# Fitting a helical minibinder to a Legionella endonuclease

A helical surface that mixes hydrocarbon with amides and charges poses a chemical problem: a binder must cover the oily parts while compensating polar groups for the water they lose. Here that surface belonged to a secreted endonuclease from Legionella.

Target sequence, possibly a single domain: MKRHLIISLLALIMTACAVKDKQYYQAHPEELQKALMGCPNQSPRYVSCSQLKSIALTFNELASQLQANPQKFGNKILELQQQIAQKKEQLKNNPENKQEIQDALQKKQQELTDRLIMVKLFESPAR

Starting binder: DEELRKLAKEFIKALARLAEKVDPSVVFDAMFSFVRALREQGYPEIAADAASLAFQFLISYRERRSREQ

Modelled complex:
């Protein structure tokens, strides 16, 4: 029993590490491009073409904001970093609404990551 | 709505061809503004299709720039 459980857990972990979900494509612009090129006829196993296009729409809005007002875009990045630090500090106190703060933290972390990806895409050519 | 979707895609493609002759940053700003306008006018699915094409052109453009260096 214990050997089969350990082998099964290891196999599950390895499978999860290979999963290319929505977060993967949000973090890998070149892979997002390749996946979008296959839509609507082909989609990745764990992400629909509707989800992939939604990521592209989010990046389009952020690109528009970055080009329109780079200073304001940079200020939003700093604000997100502050909010993330504040929410992490709140979690140290084991608050009654811990799950709500964790959900908000995850959302703010995704918002920050998306913006940093956009800055990288427009700051300089790929190296 | 299908006619607007086709026109939106053709407009993004035409802008991509213009990027060969005009400053690409101006062209991408036009693409992003057009997609934003589609979303604001209540066409989120068409905006998503246009955003997909614009993103694909952006990545291809970045890739070409890296090879030229």
């Amino acid at each position: 029993m214990k050997r089969h459980l350990i082998i099964s857990l290891l196999a599950l972990i390895m499978t999860a590490c290979a999963v290319k979900d929505k977060q993967y494509y949000q973090a890998h612009p070149e892979e997002l491009q390749k996946a979008l090129m296959g839509c609507p006829n082909q989609s990745p196993r764990y992400v629909s073409c509707s989800q992939l296009k939604s990521i592209a729409l989010t990046f389009n809005e952020l690109a528009s904001q970055l080009q329109a007002n780079p200073q304001k875009f940079g200020n939003k990045i700093l604000e997100l970093q502050q909010q993330i630090a504040q929410k992490k500090e709140q979690l140290k106190n084991n608050p009654e609404n811990k799950q709500e703060i964790q959900d908000a933290l995850q959302k703010k972390q995704q918002e920050l990551t998306d913006r940093l990806i956009m800055v990288k895409l427009f700051e300089s050519p790929a190296r | 709505d299908e006619e607007l979707r086709k026109l939106a895609k053709e407009f993004i493609k035409a802008l991509a061809r213009l990027a060969e002759k005009v400053d690409p940053s101006v062209v991408f700003d036009a693409m992003f503004s057009f997609v934003r306008a589609l979303r604001e006018q209540g066409y989120p699915e068409i905006a998503a299709d246009a955003a997909s094409l614009a993103f694909q052109f952006l990545i291809s453009y970045r890739e070409r720039r890296s090879r030229e260096q």

The 69-residue binder met the target with its second and third helices. In each round, a script applied swaps to the running best. Every structure and effect described here came from computational prediction, and none was measured.

## The two contact helices

Round 1 put asparagine in place of Asp29, glutamate in place of Val35 and glutamine in place of Leu58. The old residues had, respectively, grazed target Gln67 and rested on target Asn60 and Phe122. The predicted verdict was a roughly equivalent binder, and the swaps were dropped. New hydrogen bonds to target Ser64 and Asn60 perhaps offset lost packing on its Phe122.

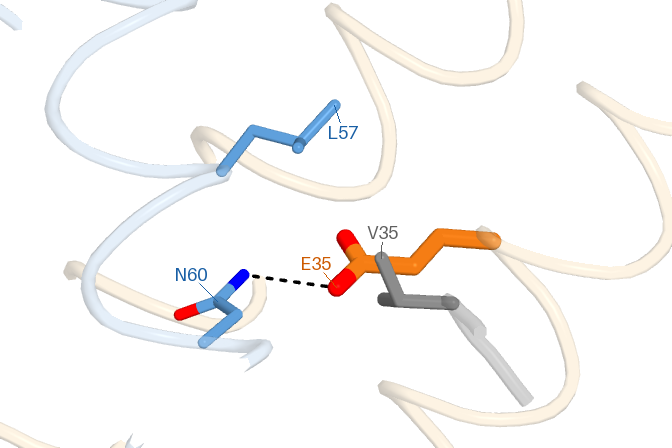
Glutamate in place of Val35 near target Leu57 and Asn60, with the old side chain gray, the new orange and the target blue. In every panel, a dashed line is a polar contact in that particular model; the text goes by what most predictions agree on, which may be fewer bonds.

Round 2 put valine in place of Arg62, which had hydrogen-bonded to the target backbone at Leu121 and Ser124, and glutamine in place of Ser66, which had touched target Ala126. These swaps sharply reduced predicted binding. The binder shifted, bringing the new residues against target Leu36 and Pro40, possibly because valine could not replace arginine's hydrogen bonds.

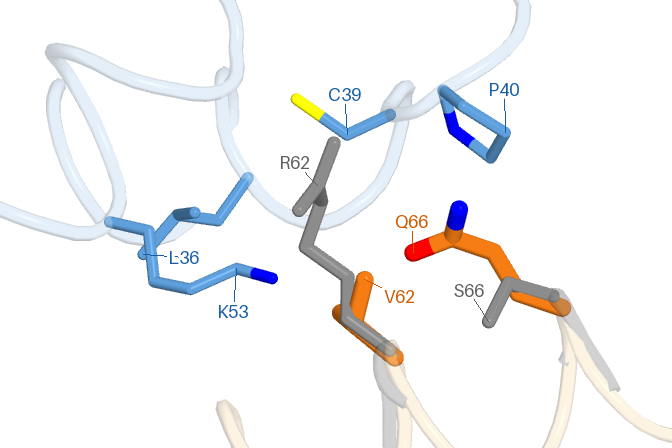
Valine in place of Arg62 and glutamine in place of Ser66 near target Leu36 and Pro40, with the old binder overlaid on the new pose.

Round 3 put glutamate in place of Asp49, the salt-bridge partner of target Lys53, and valine in place of Phe55, which had nestled among target Pro29, Leu32, Gln33, Leu36 and Phe59. Computed affinity was far lower. The bridge disappeared, and valine reached only target Ala56 and Phe59, probably underfilling this largely hydrophobic patch.

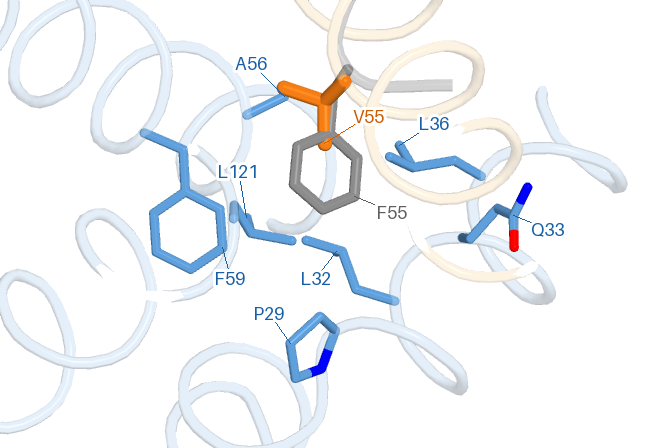
Valine in place of Phe55 near target Leu32, Leu36 and Phe59.

Round 4 put threonine in place of Phe32, which had covered target Asn60, Ala63, Gln67 and Phe122, and tryptophan in place of the bridging Asp49. The modelled consequence was a large loss in complex formation. No reliable pose emerged, so reduced packing and the missing charge remained only possible causes.

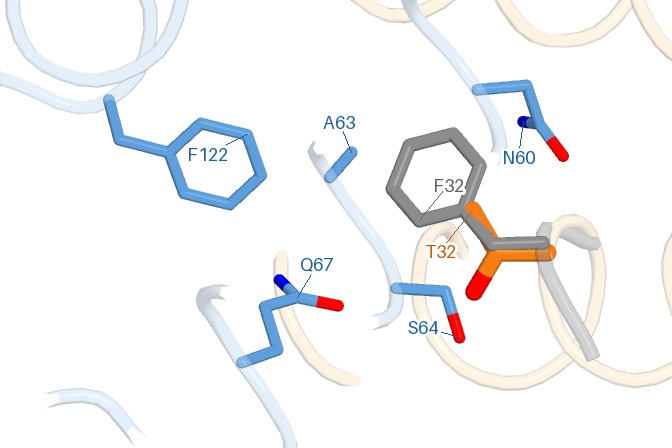
Threonine in place of Phe32 near target Asn60, Gln67 and Phe122.

Round 5 put isoleucine in place of Ala48, glutamate in place of Ser52 and aspartate in place of Ser66, residues that had touched target Lys53, Leu36 and Ala126, respectively. The binder was predicted to be far looser and could not be placed with confidence. Larger side chains may have crowded helix 3 against the target.

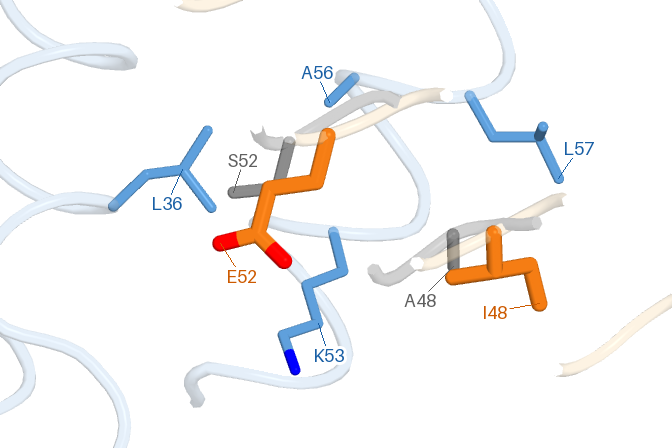
Glutamate in place of Ser52 and isoleucine in place of Ala48 near target Leu36 and Lys53.

## The polar face opposite helix 2

Round 6 put histidine in place of Arg36 and alanine in place of Asp49, which had formed salt bridges with target Glu61 and Lys53, respectively. The prediction was a severely impaired binder. Its pose changed and neither new residue held a steady contact, suggesting that at least one bridge had helped orient it.

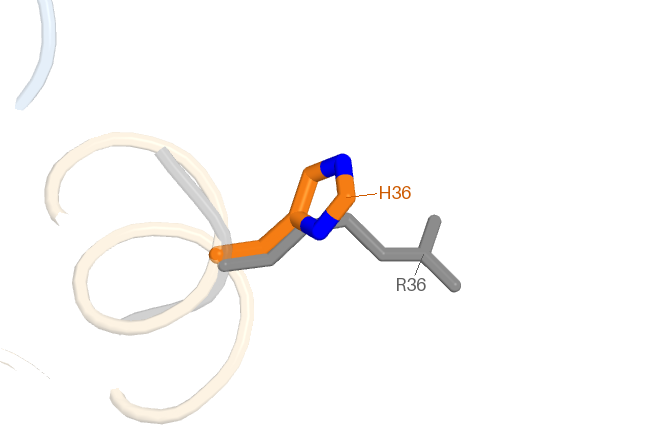
Histidine in place of Arg36, with the old binder overlaid on the new pose.

Round 7 put serine in place of Asp29, which had grazed target Gln67, and asparagine in place of Arg36, the partner of target Glu61. The pair boosted predicted binding and entered the running best. Serine still only brushed the target, while asparagine hydrogen-bonded to target Asn60 and Ser64. A short amide, able to donate and accept hydrogen bonds, plausibly suited these neutral neighbours, although neither swap was tested alone.

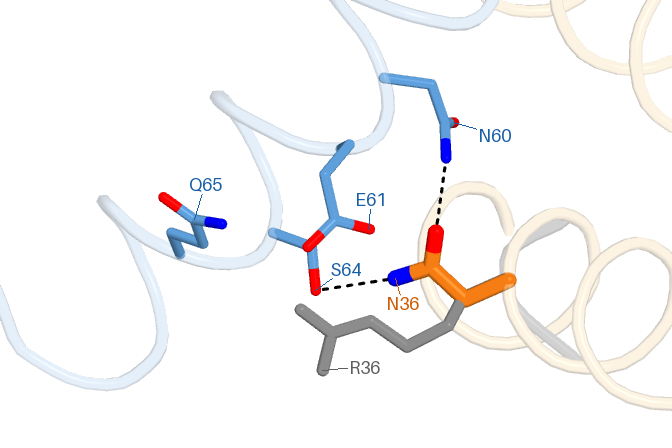
Asparagine in place of Arg36 near target Asn60, Glu61 and Ser64.

Round 8 put arginine in place of Phe32, which lay against target Asn60, Ala63, Gln67 and Phe122, and arginine in place of Glu63, which skimmed target Gln33. Expected affinity was far lower. There was no dependable pose to explain why.

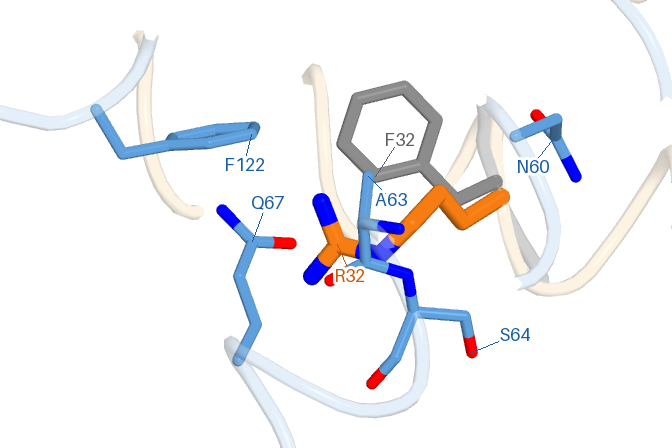
Arginine in place of Phe32 near target Gln67 and Phe122, overlaid on the earlier pose.

Round 9 again put arginine in place of Phe32, with alanine in place of Gln41, which had no steady target contact, and methionine in place of Ile59, which had touched target Glu30, Gln33 and Leu121. The modelled consequence was a gain in complex formation, and all three swaps were carried forward.

Binder Arg32 kept most of the ring's packing and hydrogen-bonded to target Gln67, while the flexible Met59 also reached target Pro29. These additions may have outweighed losses such as the hydrogen bond from binder Gln56 to target Gln33. Arginine at position 32 was thus acceptable in this company, casting suspicion on round 8's other swap.

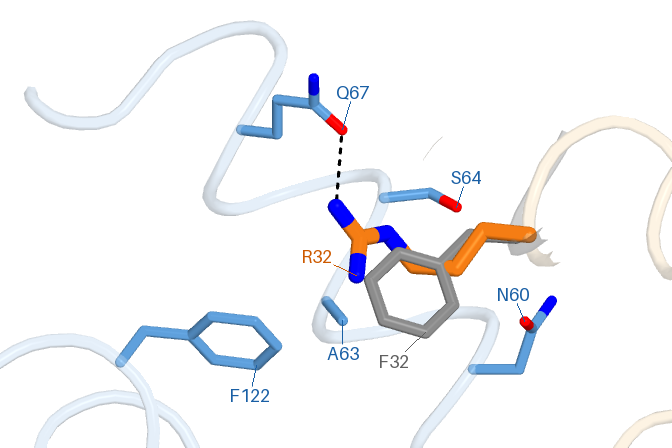
Arginine in place of Phe32 near target Asn60, Ala63, Gln67 and Phe122.

## The middle of helix 3

Round 10 put leucine in place of Ala19, away from the interface, and asparagine in place of Phe55, which filled the target's hydrophobic patch. A much looser binder was predicted, with no trustworthy pose. A small polar amide was probably a poor substitute for the ring.

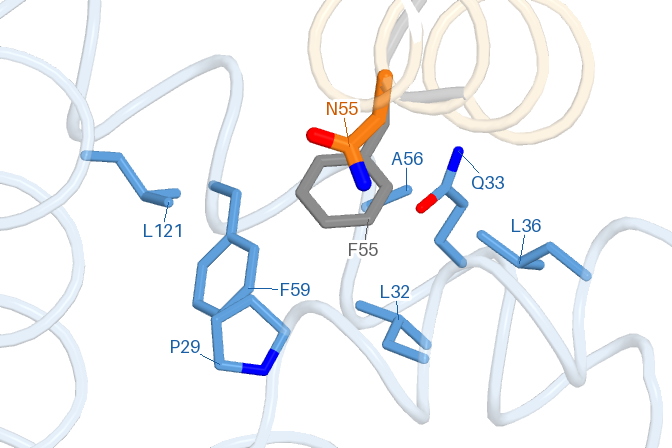
Asparagine in place of Phe55 near target Leu32, Leu36 and Phe59, overlaid on the earlier pose.

Round 11 put serine in place of Ala47, isoleucine in place of Ala48 and tyrosine in place of Ala51. The first alanine had grazed target Leu57, and the others had packed against it and target Lys53 or Ala56. The computed verdict was a badly impaired binder. Its placement was uncertain, but the alanines may have allowed a close approach that bulk prevented.

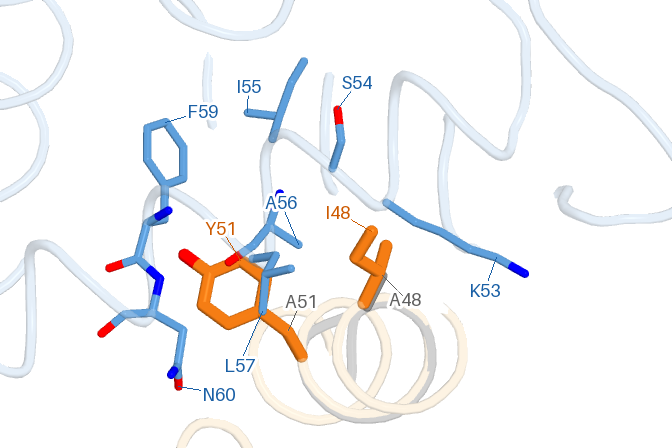
Tyrosine in place of Ala51 and isoleucine in place of Ala48 near target Lys53, Ala56 and Leu57, overlaid on the earlier pose.

Round 12 put lysine in place of Arg32, hydrogen-bonded to target Gln67, and leucine in place of Ala51, seated on target Ala56 and Leu57. The swaps greatly reduced modelled binding and left the pose unresolved. Crowding at position 51 was again plausible, though lysine could have contributed.

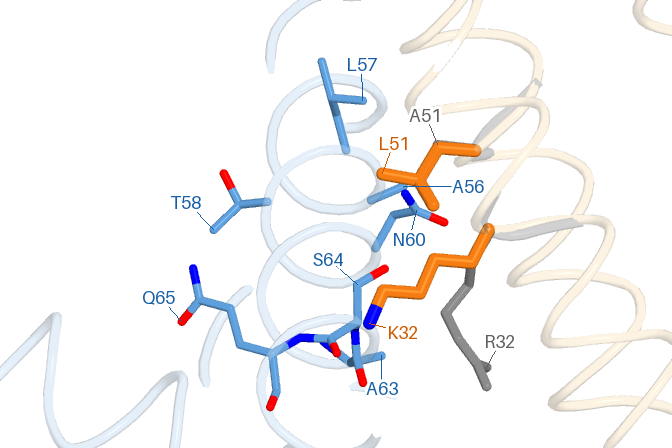
Lysine in place of Arg32 and leucine in place of Ala51 near target Ala56, Leu57 and Asn60, overlaid on the earlier pose.

Round 13 put methionine in place of Ala51, tryptophan in place of Phe55 and histidine in place of Met59, whose target contacts had included Ala56, Leu32 and Leu121, respectively. Predicted affinity fell steeply, and no convincing complex emerged. The larger residues at 51 and 55 may have overfilled the interface.

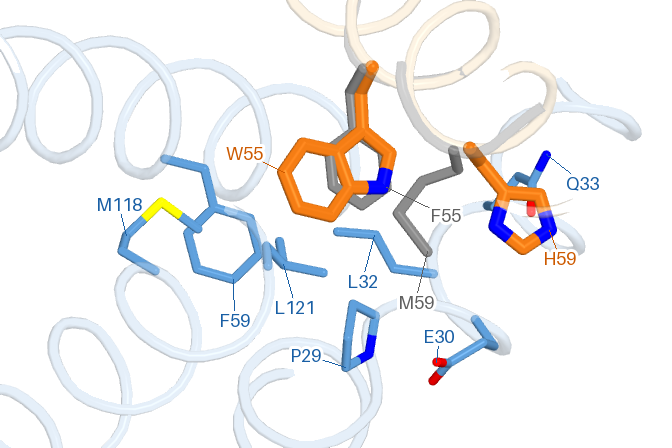
Tryptophan in place of Phe55 and histidine in place of Met59 near target Pro29, Phe59 and Leu121, overlaid on the earlier pose.

## The region around target Leu57 and Glu61

Round 14 put lysine in place of Arg39, valine in place of Ala48 and asparagine in place of Asp49. The arginine had paired with target Glu61, and the other two had contacted target Lys53. The computed consequence was a large loss of binding, without a reliable pose. Added bulk or the lost negative charge could have been responsible.

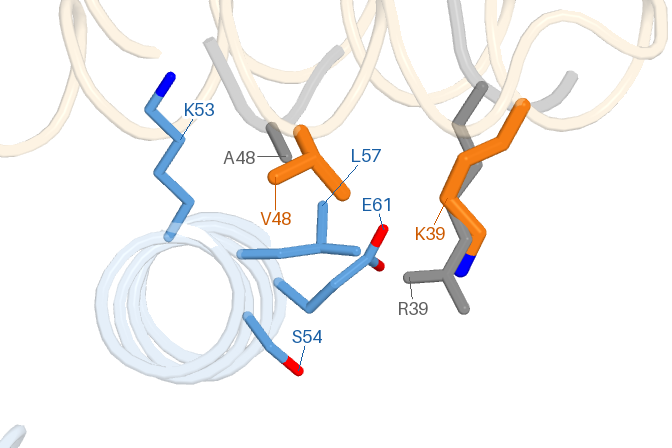
Valine in place of Ala48 and lysine in place of Arg39 near target Lys53, Leu57 and Glu61.

Round 15 put lysine in place of Arg39, which both packed and paired with target Glu61, and isoleucine in place of Ala54, which lacked a steady contact. A looser binder was predicted, though the drop was smaller than in round 14. Lysine kept the bridge without the packing, isoleucine brushed target Asn60, and binder Arg32 lost its backbone hydrogen bond to that residue. Either swap might have disturbed the local fit.

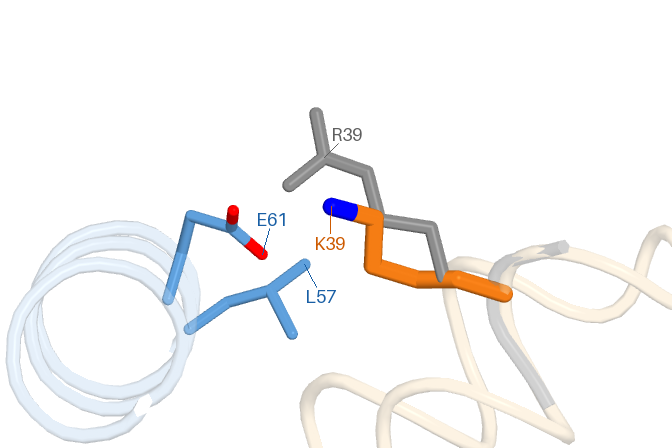
Lysine in place of Arg39 near target Leu57 and Glu61.

## The hydrophobic patch and its surroundings

Round 16 put glutamine in place of Ala47, beside target Leu57, alanine in place of Phe55, in the hydrophobic patch, and tyrosine in place of Leu58, against target Phe122. The predicted verdict was a severely impaired binder of uncertain placement. Removing the ring probably left the patch unfilled.

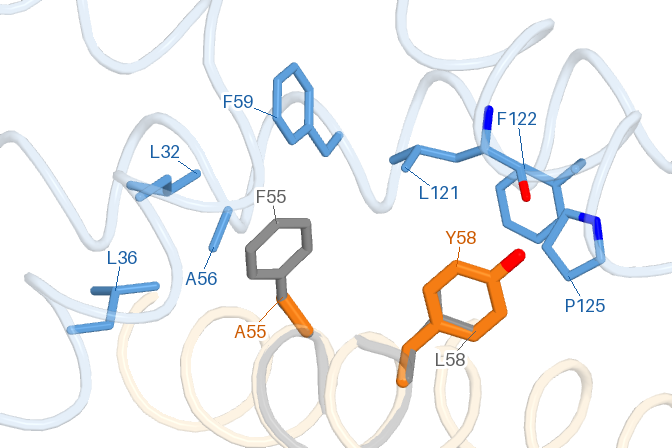
Alanine in place of Phe55 and tyrosine in place of Leu58 near target Leu36, Phe59 and Phe122, overlaid on the earlier pose.

Round 17 put arginine in place of Ser29, by then hydrogen-bonded to target Gln67, alanine in place of Ser52, against target Leu36 and Lys53, and isoleucine in place of Arg65, which skimmed the target's C-terminus. The swaps strongly reduced predicted binding. Arginine merely brushed target Ser64 and Ala68, alanine kept only target Leu36, and isoleucine held no steady contact. Binder Arg32 also lost its backbone hydrogen bond, so several small losses may have accumulated.

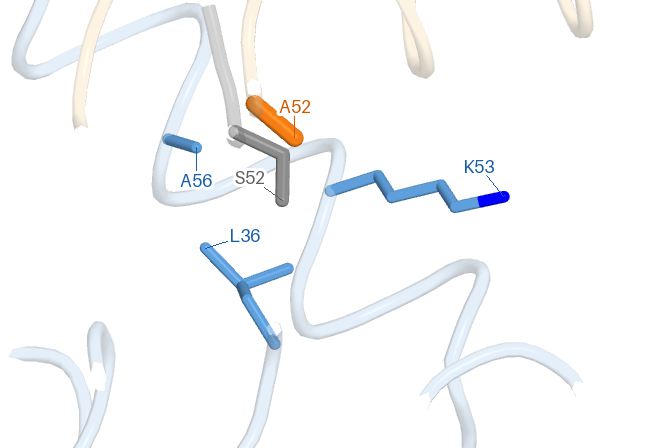
Alanine in place of Ser52 near target Leu36, Lys53 and Ala56.

Round 18 put serine in place of Arg32, which spanned target Asn60, Ala63, Gln67 and Phe122, and methionine in place of Ala51, against target Ala56 and Leu57. Computed affinity was far lower, with no settled pose. Lost reach at 32 and crowding at 51 were both plausible.

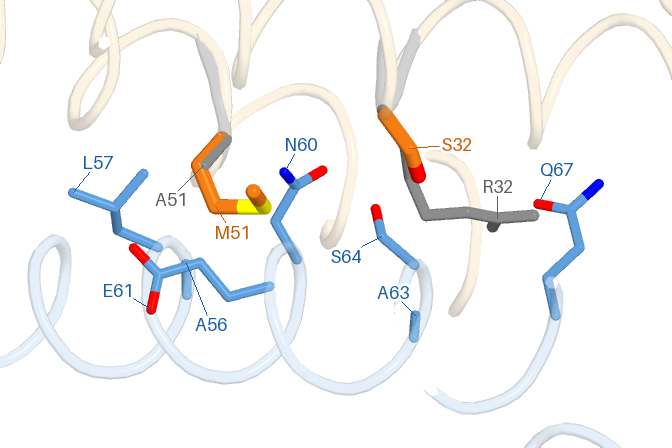
Serine in place of Arg32 and methionine in place of Ala51 near target Leu57, Asn60 and Gln67, overlaid on the earlier pose.

## The whole interface

The best design came from round 9 and was predicted to bind far better than the start. It carried Ser29 and Asn36 from round 7, together with Arg32, Ala41 and Met59.

Final binder: DEELRKLAKEFIKALARLAEKVDPSVVFSAMRSFVNALREAGYPEIAADAASLAFQFLMSYRERRSREQ

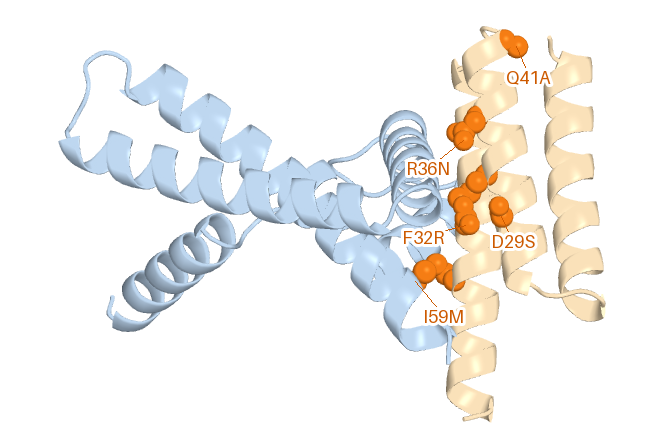
The final complex, with the target pale blue, the binder pale orange and side chains that differ from the start as orange spheres.

On binder helix 3, the predictions favored Phe55 in the hydrophobic patch, flanked by nonpolar Leu58 and Met59, with small residues at 48, 51 and 52. Binder Asp49 paired with target Lys53, and Arg62 hydrogen-bonded to the target backbone. On helix 2, they favored hydrogen-bonding Ser29, Arg32 and Asn36 facing target Asn60, Ser64 and Gln67, with binder Arg39 against target Glu61.

Because swaps always came in groups, these preferences remained inferences. The predictions consistently disfavored variants that enlarged binder Ala48 or Ala51, or replaced its Asp49 or Phe55.